The target was a MerR family transcriptional regulator from the Terrabacteria group: MPVNITTIAKEFAITEEELIRKSLRAFLLEQLHLFDAERKARCAKFSVKDLWEMEQLFVEGKVEEEEMLEDFQTVDYLTARVKRVETMLEEV

The starting binder was a 123-residue nanobody: EVQLVESGGRLVRTGGSLRLSCAASGFTSSINNMGWFRQAPGKEREVVAAIRAGSGSTWHADFVKGRFTISRDNAKNTVYLQMNSLKPEDTAVYYCAAGDSLFILPLRFYRYWGQGTQVTVSS

Here is the predicted structure of the unmutated complex.
Amino acid sequence: MPVNITTIAKEFAITEEELIRKSLRAFLLEQLHLFDAERKARCAKFSVKDLWEMEQLFVEGKVEEEEMLEDFQTVDYLTARVKRVETMLEEV
Amino acid sequence: EVQLVESGGRLVRTGGSLRLSCAASGFTSSINNMGWFRQAPGKEREVVAAIRAGSGSTWHADFVKGRFTISRDNAKNTVYLQMNSLKPEDTAVYYCAAGDSLFILPLRFYRYWGQGTQVTVSS
Repeated sequence: MPVNITTIAKEFAITEEELIRKSLRAFLLEQLHLFDAERKARCAKFSVKDLWEMEQLFVEGKVEEEEMLEDFQTVDYLTARVKRVETMLEEV
Repeated sequence: EVQLVESGGRLVRTGGSLRLSCAASGFTSSINNMGWFRQAPGKEREVVAAIRAGSGSTWHADFVKGRFTISRDNAKNTVYLQMNSLKPEDTAVYYCAAGDSLFILPLRFYRYWGQGTQVTVSS
């Protein structure tokens, strides 16, 4: 019962190269979804949609730095991760 | 403890392009945010574009979006402002700024400032 690239490619009548490309794309889409979901969840905690609206809350004095700093750092990181994964998807 | 030196400002025609550079020296490991600000005669200094050193995330003011791009060369501690499709209203002194904050929009979080470089856009 060994399932590998060769057996799967034959089963679905595609080349191994096409299977690899589809598999890489599927993995990257999964990562994109996970990063983006966490980013959105953290933004939703403050009723904002992105990092810029988050910072605007601070600039407007609606939240204190210590209330938001950990979530802000995480959203900043996740924003960059999402952009990186989107770039990799364009190259697959 | 951090010195910032801008360069690249000059006279250009409407529609032209220009690239500003800002080299940081000194205790640059303390830098978390860098940005470009501008001040026209009789106006308040305003943020044009900014970048976070760690994540590399960037922000651009709406009045320059699509025309100006901030970027950073981490190896050289240098930040750039690529300015395209220049307009007479872009005429100002452009300042490089840096600080130790993750927040990039409030001017108060930029501790270090360059002396400025003049950009003049003629019709």

The site lay on target helices between Leu51 and Ala80, where hydrophobic Trp52, Phe58 and Phe72 sat among acidic Glu55, Glu65 and Asp76. The nanobody met it with its CDR2 and CDR3 loops. Numbering runs sequentially along each chain, with no antibody scheme.

Every outcome here came from a computed assessment of a predicted structure, and neither was measured. Each mutant was built from, and compared with, the best design so far, called the parent.

## Mutant 1: R52M

Binder Arg52, in CDR2, lay against target Leu51 and Phe72 and formed salt bridges with Glu55 and Asp76. Methionine underperformed in silico, and the complex could not be modelled reliably. This parent may have depended on the salt bridges, which a neutral side chain cannot make.

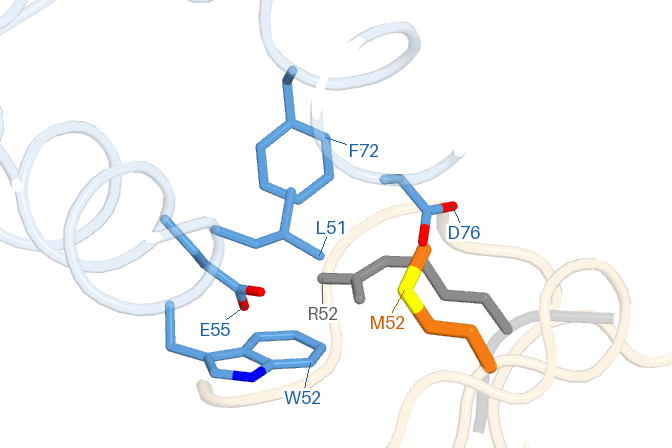
R52M near target Glu55 and Asp76, with the old side chain gray, the new one orange and target residues blue. The close-ups each come from a single predicted structure, whose polar contacts are dashed; the text goes by what most predictions agree on, which may be fewer bonds.

## Mutant 2: S55Y, F103H

Binder Ser55 hydrogen-bonded to target Asp76, while Phe103 in CDR3 nestled among target Glu55, Phe58, Glu65, Met68 and Phe72. Changing both was predicted to be severely damaging. No dependable pose emerged. Tyrosine may have been too bulky, or histidine too polar, but their effects could not be separated.

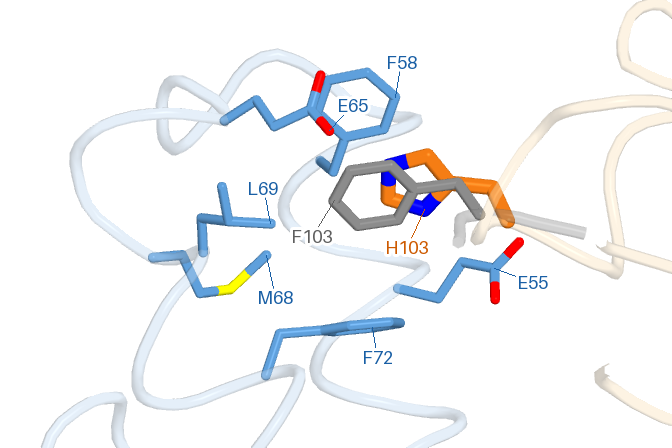
F103H beside target Phe58, Met68 and Phe72.

## Mutant 3: R52L, L105E, R108G

Alongside the salt-bridging Arg52, this mutant changed binder Leu105, which touched target Glu55 and bonded to it through the backbone, and binder Arg108, which grazed target Phe58. It underperformed badly in silico, leaving its placement uncertain. Each mutation made the binder more negative, plausibly a poor match for an acidic site.

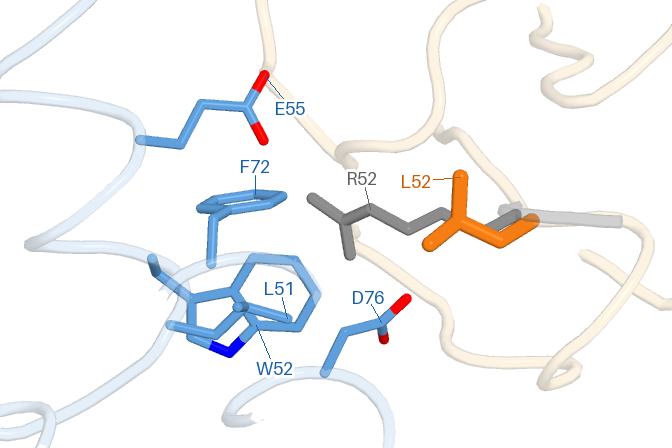
R52L laid onto the parent's pose, near target Glu55, Phe72 and Asp76.

## Mutant 4: R52K, L102Y

Lysine replaced the binder arginine that paired with target Glu55 and Asp76, and tyrosine replaced CDR3's Leu102, which rested on target Gln73. The pair was predicted to be damaging, and gave no trustworthy contacts. Perhaps lysine kept the charge without arginine's reach, or the tyrosine ring fitted poorly.

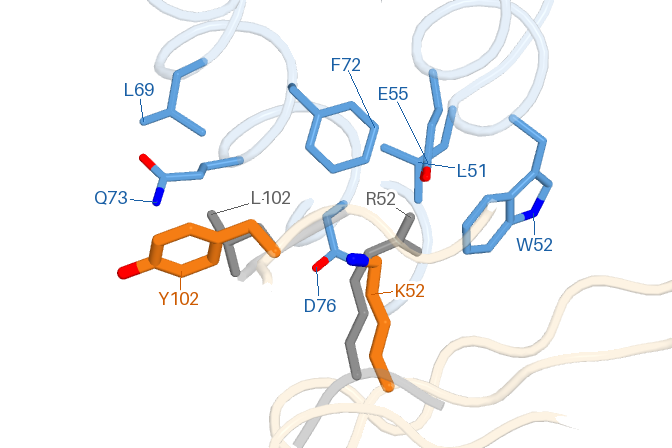
R52K and L102Y with target Glu55, Gln73 and Asp76.

## Mutant 5: T58E, F103Y, R108T

Binder Thr58 had no regular partner, Phe103 filled the patch around target Phe58 and Phe72, and binder Arg108 brushed its edge. These mutations were predicted to be tolerated, without a gain, so the parent stayed.

The new Glu58 formed a salt bridge with target Lys83, and Tyr103 hydrogen-bonded to target Glu65. Lost packing, including that of binder Phe109 on target Phe58, may have offset these additions.

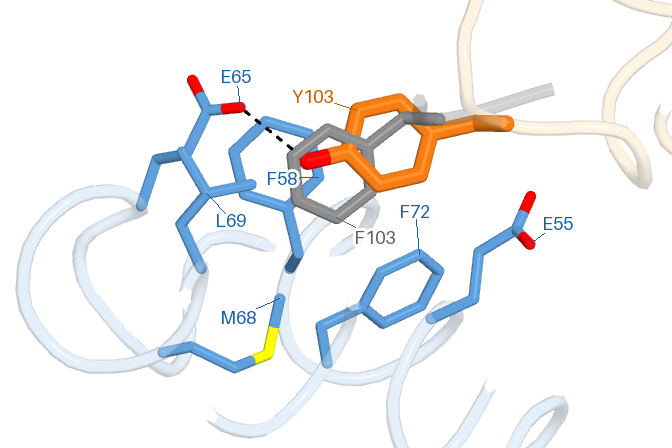
F103Y among target Phe58, Glu65 and Phe72.

## Mutant 6: S57N, F103L, L105Q

In CDR2, Ser57 hydrogen-bonded to target Asp76. In CDR3, Phe103 occupied its hydrophobic patch and Leu105 leaned on target Glu55. The mutant outperformed the parent in silico, and all three mutations were carried forward.

Asn57 bonded to both the side chain and backbone of target Asp76 and touched Leu51, Trp52, Thr79 and Ala80. Binder Leu103 fell short of target Glu65 and Met68, while Gln105 kept the backbone bond to target Glu55. Asparagine's wider reach is a tempting explanation, although this mutant did not isolate it.

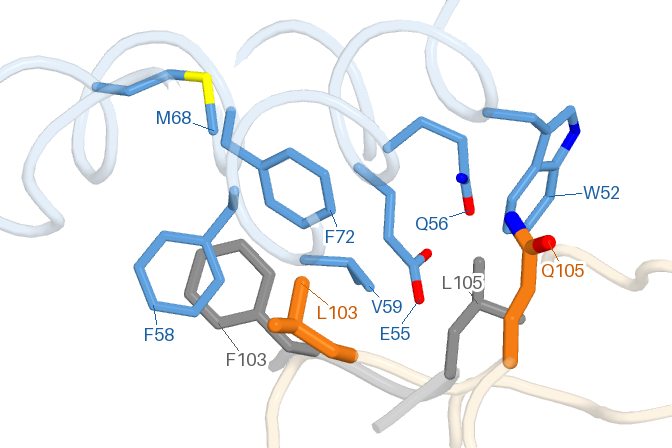
F103L and L105Q near target Glu55, Phe58 and Phe72.

## Mutant 7: T58R, L102T, L103K

Binder Thr58 skimmed target Trp52 and Lys83, while the two CDR3 leucines together covered target Glu55, Phe58, Phe72 and Gln73. The prediction was heavy damage, with no credible pose. Trading leucines for polar and charged residues probably spoiled the packing against the aromatic rings, and arginine near target Lys83 may have added repulsion.

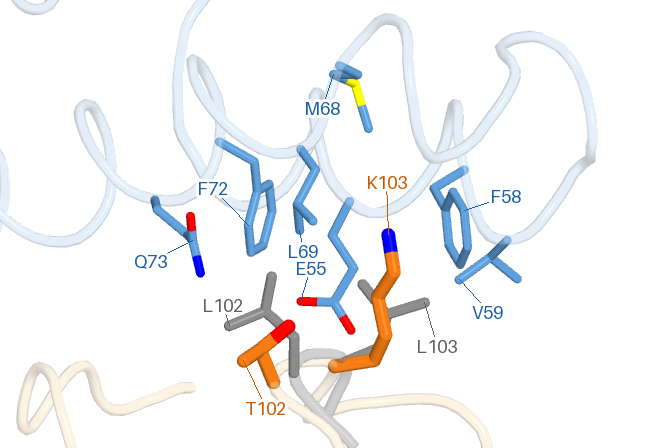
L102T and L103K laid onto the parent's pose, by target Phe58, Phe72 and Gln73.

## Mutant 8: N57A, L103F

Binder Asn57 held target Asp76 and its neighbours, and binder Leu103 met target Glu55, Phe58 and Phe72. This mutant underperformed by a wide margin in silico and could not be placed with confidence. Alanine lacks asparagine's amide and much of its surface, which offered one possible cause.

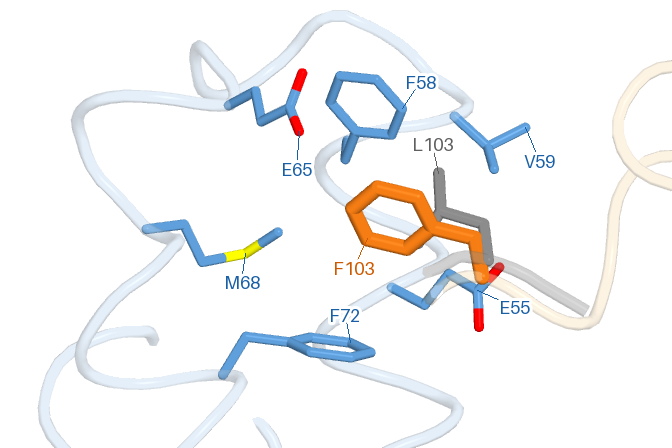
L103F with target Glu55, Phe58 and Phe72.

## Mutant 9: L103F

Here the only change was to binder Leu103, on target Glu55, Phe58 and Phe72. Phenylalanine was predicted to be advantageous, and this mutant became the parent.

The ring regained target Glu65 and Met68, apparently filling the patch better. Elsewhere, binder Thr58 gained a backbone bond to target Trp52, and binder Arg52 let go of target Glu55 and Phe72. The comparison also singled out N57A as the harmful mutation in mutant 8.

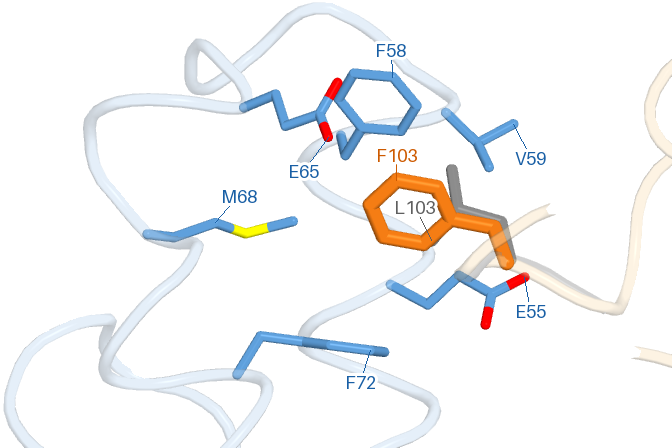
L103F among target Phe58, Glu65, Met68 and Phe72.

## Mutant 10: N57L, F103G, I104N

This mutant altered binder Asn57, the partner of target Asp76, along with the restored Phe103 and its neighbour Ile104, which touched target Trp52 and made a backbone bond to Glu55. In silico it underperformed sharply, and its contacts were unresolved. Removing an amide, a ring and a hydrophobic side chain together probably undermined both loops.

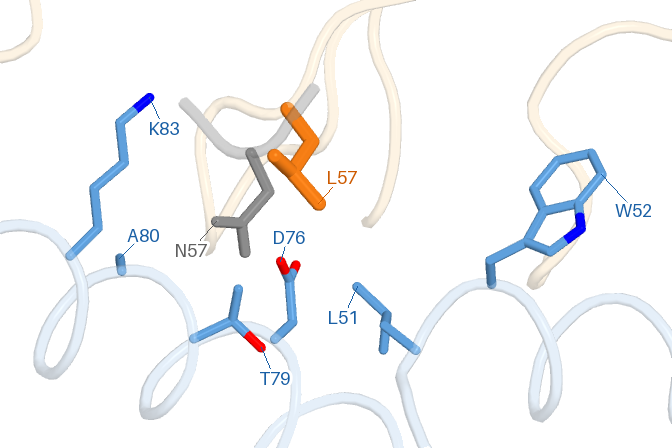
N57L near target Asp76, Thr79 and Ala80.

## Mutant 11: S55A

Binder Ser55 offered a hydrogen bond to target Asp76. Removing just its hydroxyl was predicted to be highly damaging. Ala55 made only glancing contact with target Asp76 and Ala80, and binder Arg52 and Asn57 both came off target Trp52. The serine may therefore have helped seat CDR2, beyond supplying a bond.

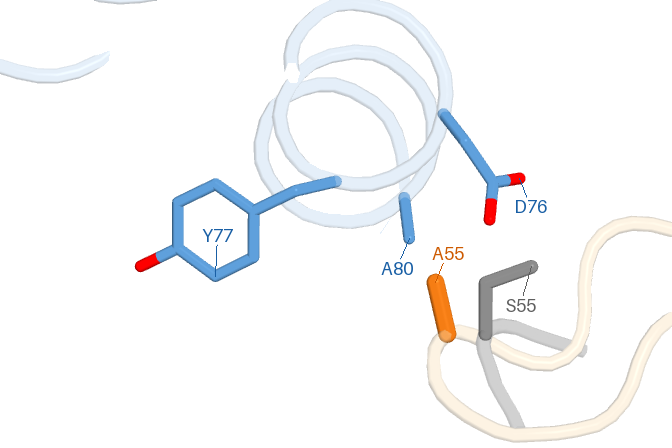
S55A beside target Asp76, Tyr77 and Ala80.

## Mutant 12: F103L, Q105F, P106A

Within CDR3, Phe103 filled its patch, Gln105 hydrogen-bonded to target Trp52, Glu55 and Gln56, and Pro106 rested on target Val59. The mutant matched the parent in silico and was not kept.

Phe105 spread across target Trp52, Glu55, Gln56 and Val59, retaining the backbone bond. That may have compensated for the smaller binder Leu103 and for Ala106, which found no lasting contact.

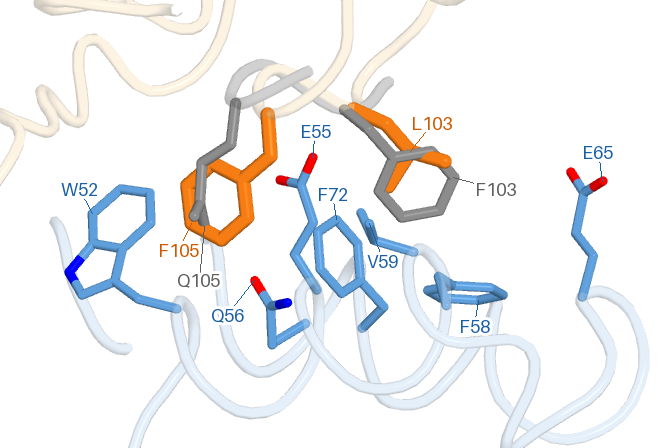
F103L and Q105F with target Trp52, Gln56, Phe58 and Val59.

## Mutant 13: N57P

Binder Asn57 bonded to target Asp76 and lay against Leu51, Trp52, Thr79 and Ala80. Proline was predicted to be tolerated, leaving the parent unchanged.

Its ring settled on target Thr79, Ala80 and Lys83, perhaps supplying packing or rigidity that alanine could not. Binder Ser55 also lost its bond to target Asp76, so that bond alone does not explain mutant 11.

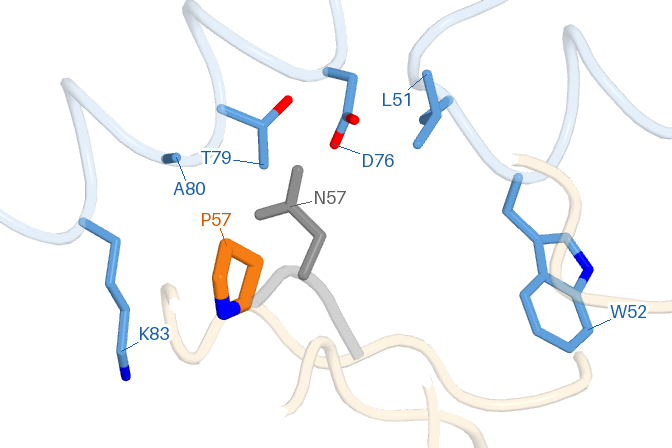
N57P by target Thr79, Ala80 and Lys83.

## Mutant 14: I104H, R108L

Binder Ile104 sat on target Trp52, its backbone bonded to Glu55, whereas binder Arg108 scarcely reached target Val59. The mutations were predicted to be very damaging, and no reliable arrangement was found. Losing isoleucine's hydrophobic fit seems the likelier cause, though it was not tested alone.

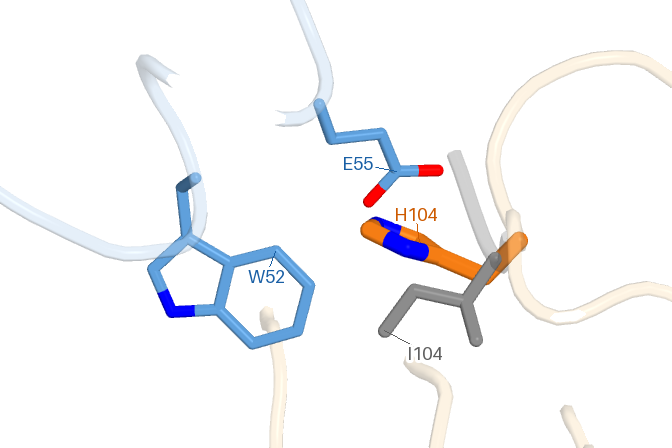
I104H next to target Trp52 and Glu55.

## Mutant 15: R52I

By now, binder Arg52 touched target Trp52 and kept a salt bridge only to Asp76. Isoleucine outperformed it in silico and was carried forward.

Ile52 packed against target Trp52, Phe72 and Asp76. Its compact, branched shape may have suited the space better than methionine did in mutant 1, or the charge may have mattered less in this altered parent.

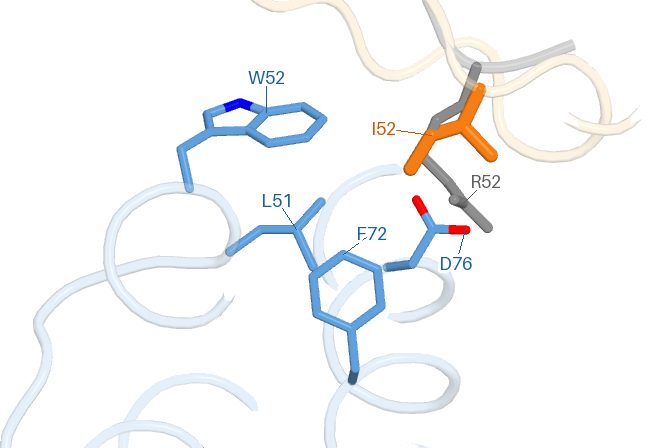
R52I among target Trp52, Phe72 and Asp76.

## Mutant 16: W59R

The binder's Trp59, in CDR2, lay against the target's Trp52. With arginine there, the design underperformed in silico. Arg59 reached target Leu51 and Phe72 and formed a salt bridge with Glu55, but binder Ile52 lost contact with target Trp52 and Asp76. The new charge pair apparently did not repay the lost packing.

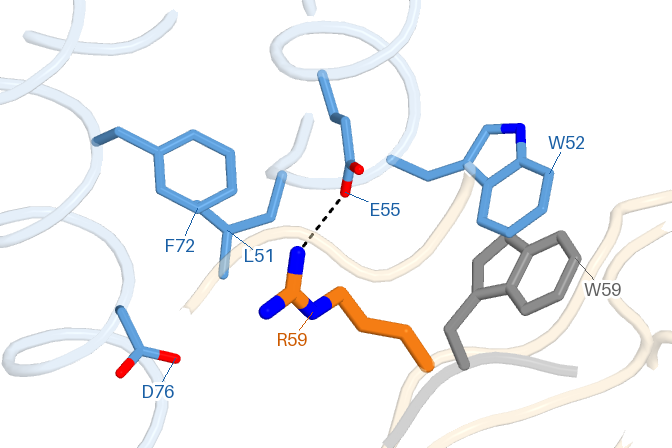
W59R near target Trp52, Glu55 and Phe72.

## Mutant 17: F103Y, P106A

Binder Phe103 sat in the patch bordered by target Glu65, and binder Pro106 touched target Val59. Together the mutations were predicted to be advantageous, and both joined the parent.

Tyr103 kept the ring's packing and added a hydrogen bond to target Glu65. Ala106 hardly met target Val59, but binder Gln105 regained bonds to target Trp52 and Gln56. The hydroxyl, a more flexible loop or both could be responsible, and each mutation had previously appeared in a neutral combination.

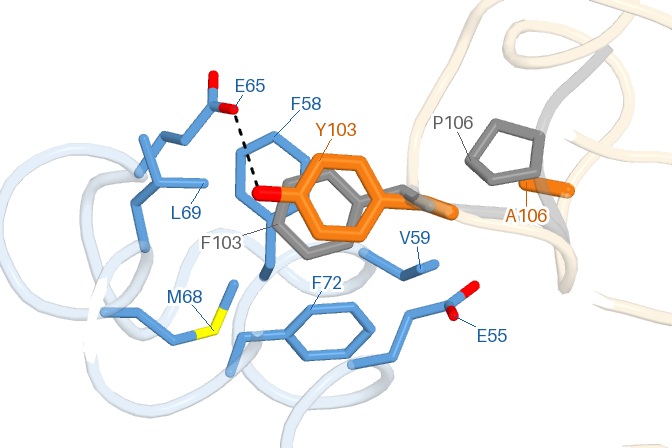
F103Y and P106A with target Phe58, Val59 and Glu65.

## Mutant 18: W59Y, A106M

Binder Trp59 still rested on target Trp52, while binder Ala106 lay at the fringe of target Val59. This pair greatly underperformed in silico. Neither new side chain held a steady contact, and the hydrogen bonds to target Glu65 and Gln56 disappeared. Tyrosine may have been too small to replace tryptophan, or methionine may have disturbed CDR3.

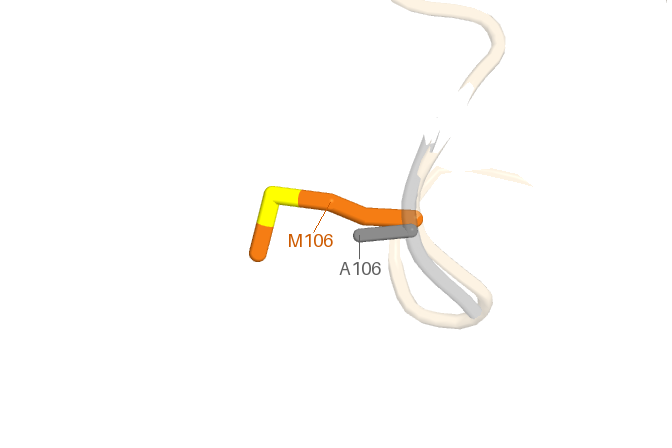
A106M with the parent laid onto the new pose and no target residue near enough to draw.

## Mutant 19: T58I

Binder Thr58 used its backbone to hydrogen-bond to target Trp52. Isoleucine was predicted to be tolerated, but brought no advantage and was not adopted. It only brushed that tryptophan, while binder Ile52 regained target Phe72, suggesting a roughly even trade.

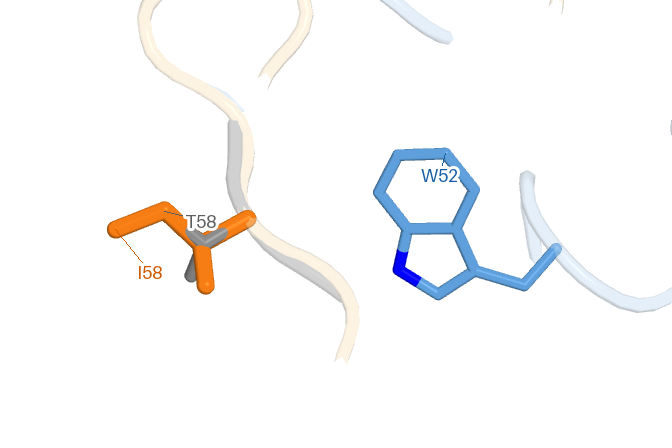
T58I beside target Trp52.

## What the predictions favor

The best design was mutant 17, which far outperformed the starting nanobody in silico and had a confidently predicted interface: EVQLVESGGRLVRTGGSLRLSCAASGFTSSINNMGWFRQAPGKEREVVAAIIAGSGNTWHADFVKGRFTISRDNAKNTVYLQMNSLKPEDTAVYYCAAGDSLYIQALRFYRYWGQGTQVTVSS

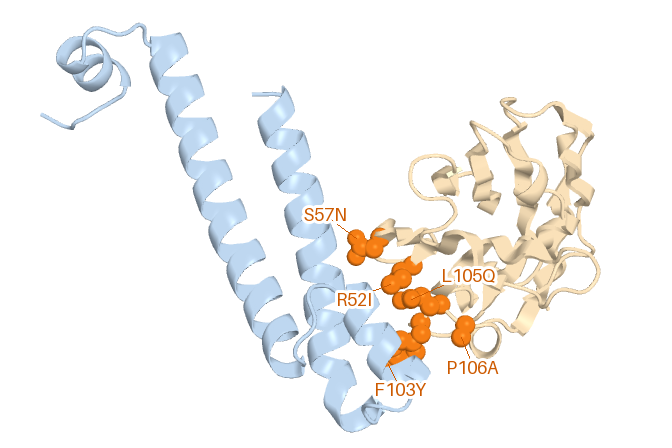
The final complex, with the target pale blue, the binder pale orange and R52I, S57N, F103Y, L105Q and P106A as orange spheres.

In CDR3, the predictions favor an aromatic ring at binder position 103, against target Phe58, Met68 and Phe72. Phenylalanine beat leucine directly, and tyrosine could also bond to target Glu65. The best design flanked this ring with hydrophobic Leu102 and Ile104, and held target Glu55 through the backbone at 104 and 105. Glutamine at 105 added polar contacts, though phenylalanine was tolerated in combination.

In CDR2, they favor hydrophobic packing on target Trp52 from binder Ile52 and Trp59, with a small, polar serine at 55 facing target Asp76. Binder position 57 suited asparagine or proline, both of which reached target Thr79 and Ala80, while position 58 was more permissive.

The clearest things to avoid are alanine at binder position 55 or 57 and arginine at 59. Combined mutations also argue, less directly, against polar residues at 104 and glycine, histidine or lysine at 103. Although the site is acidic, the best design made no salt bridge to it, and the predictions favor close hydrophobic packing with neutral hydrogen-bond donors facing the carboxylates.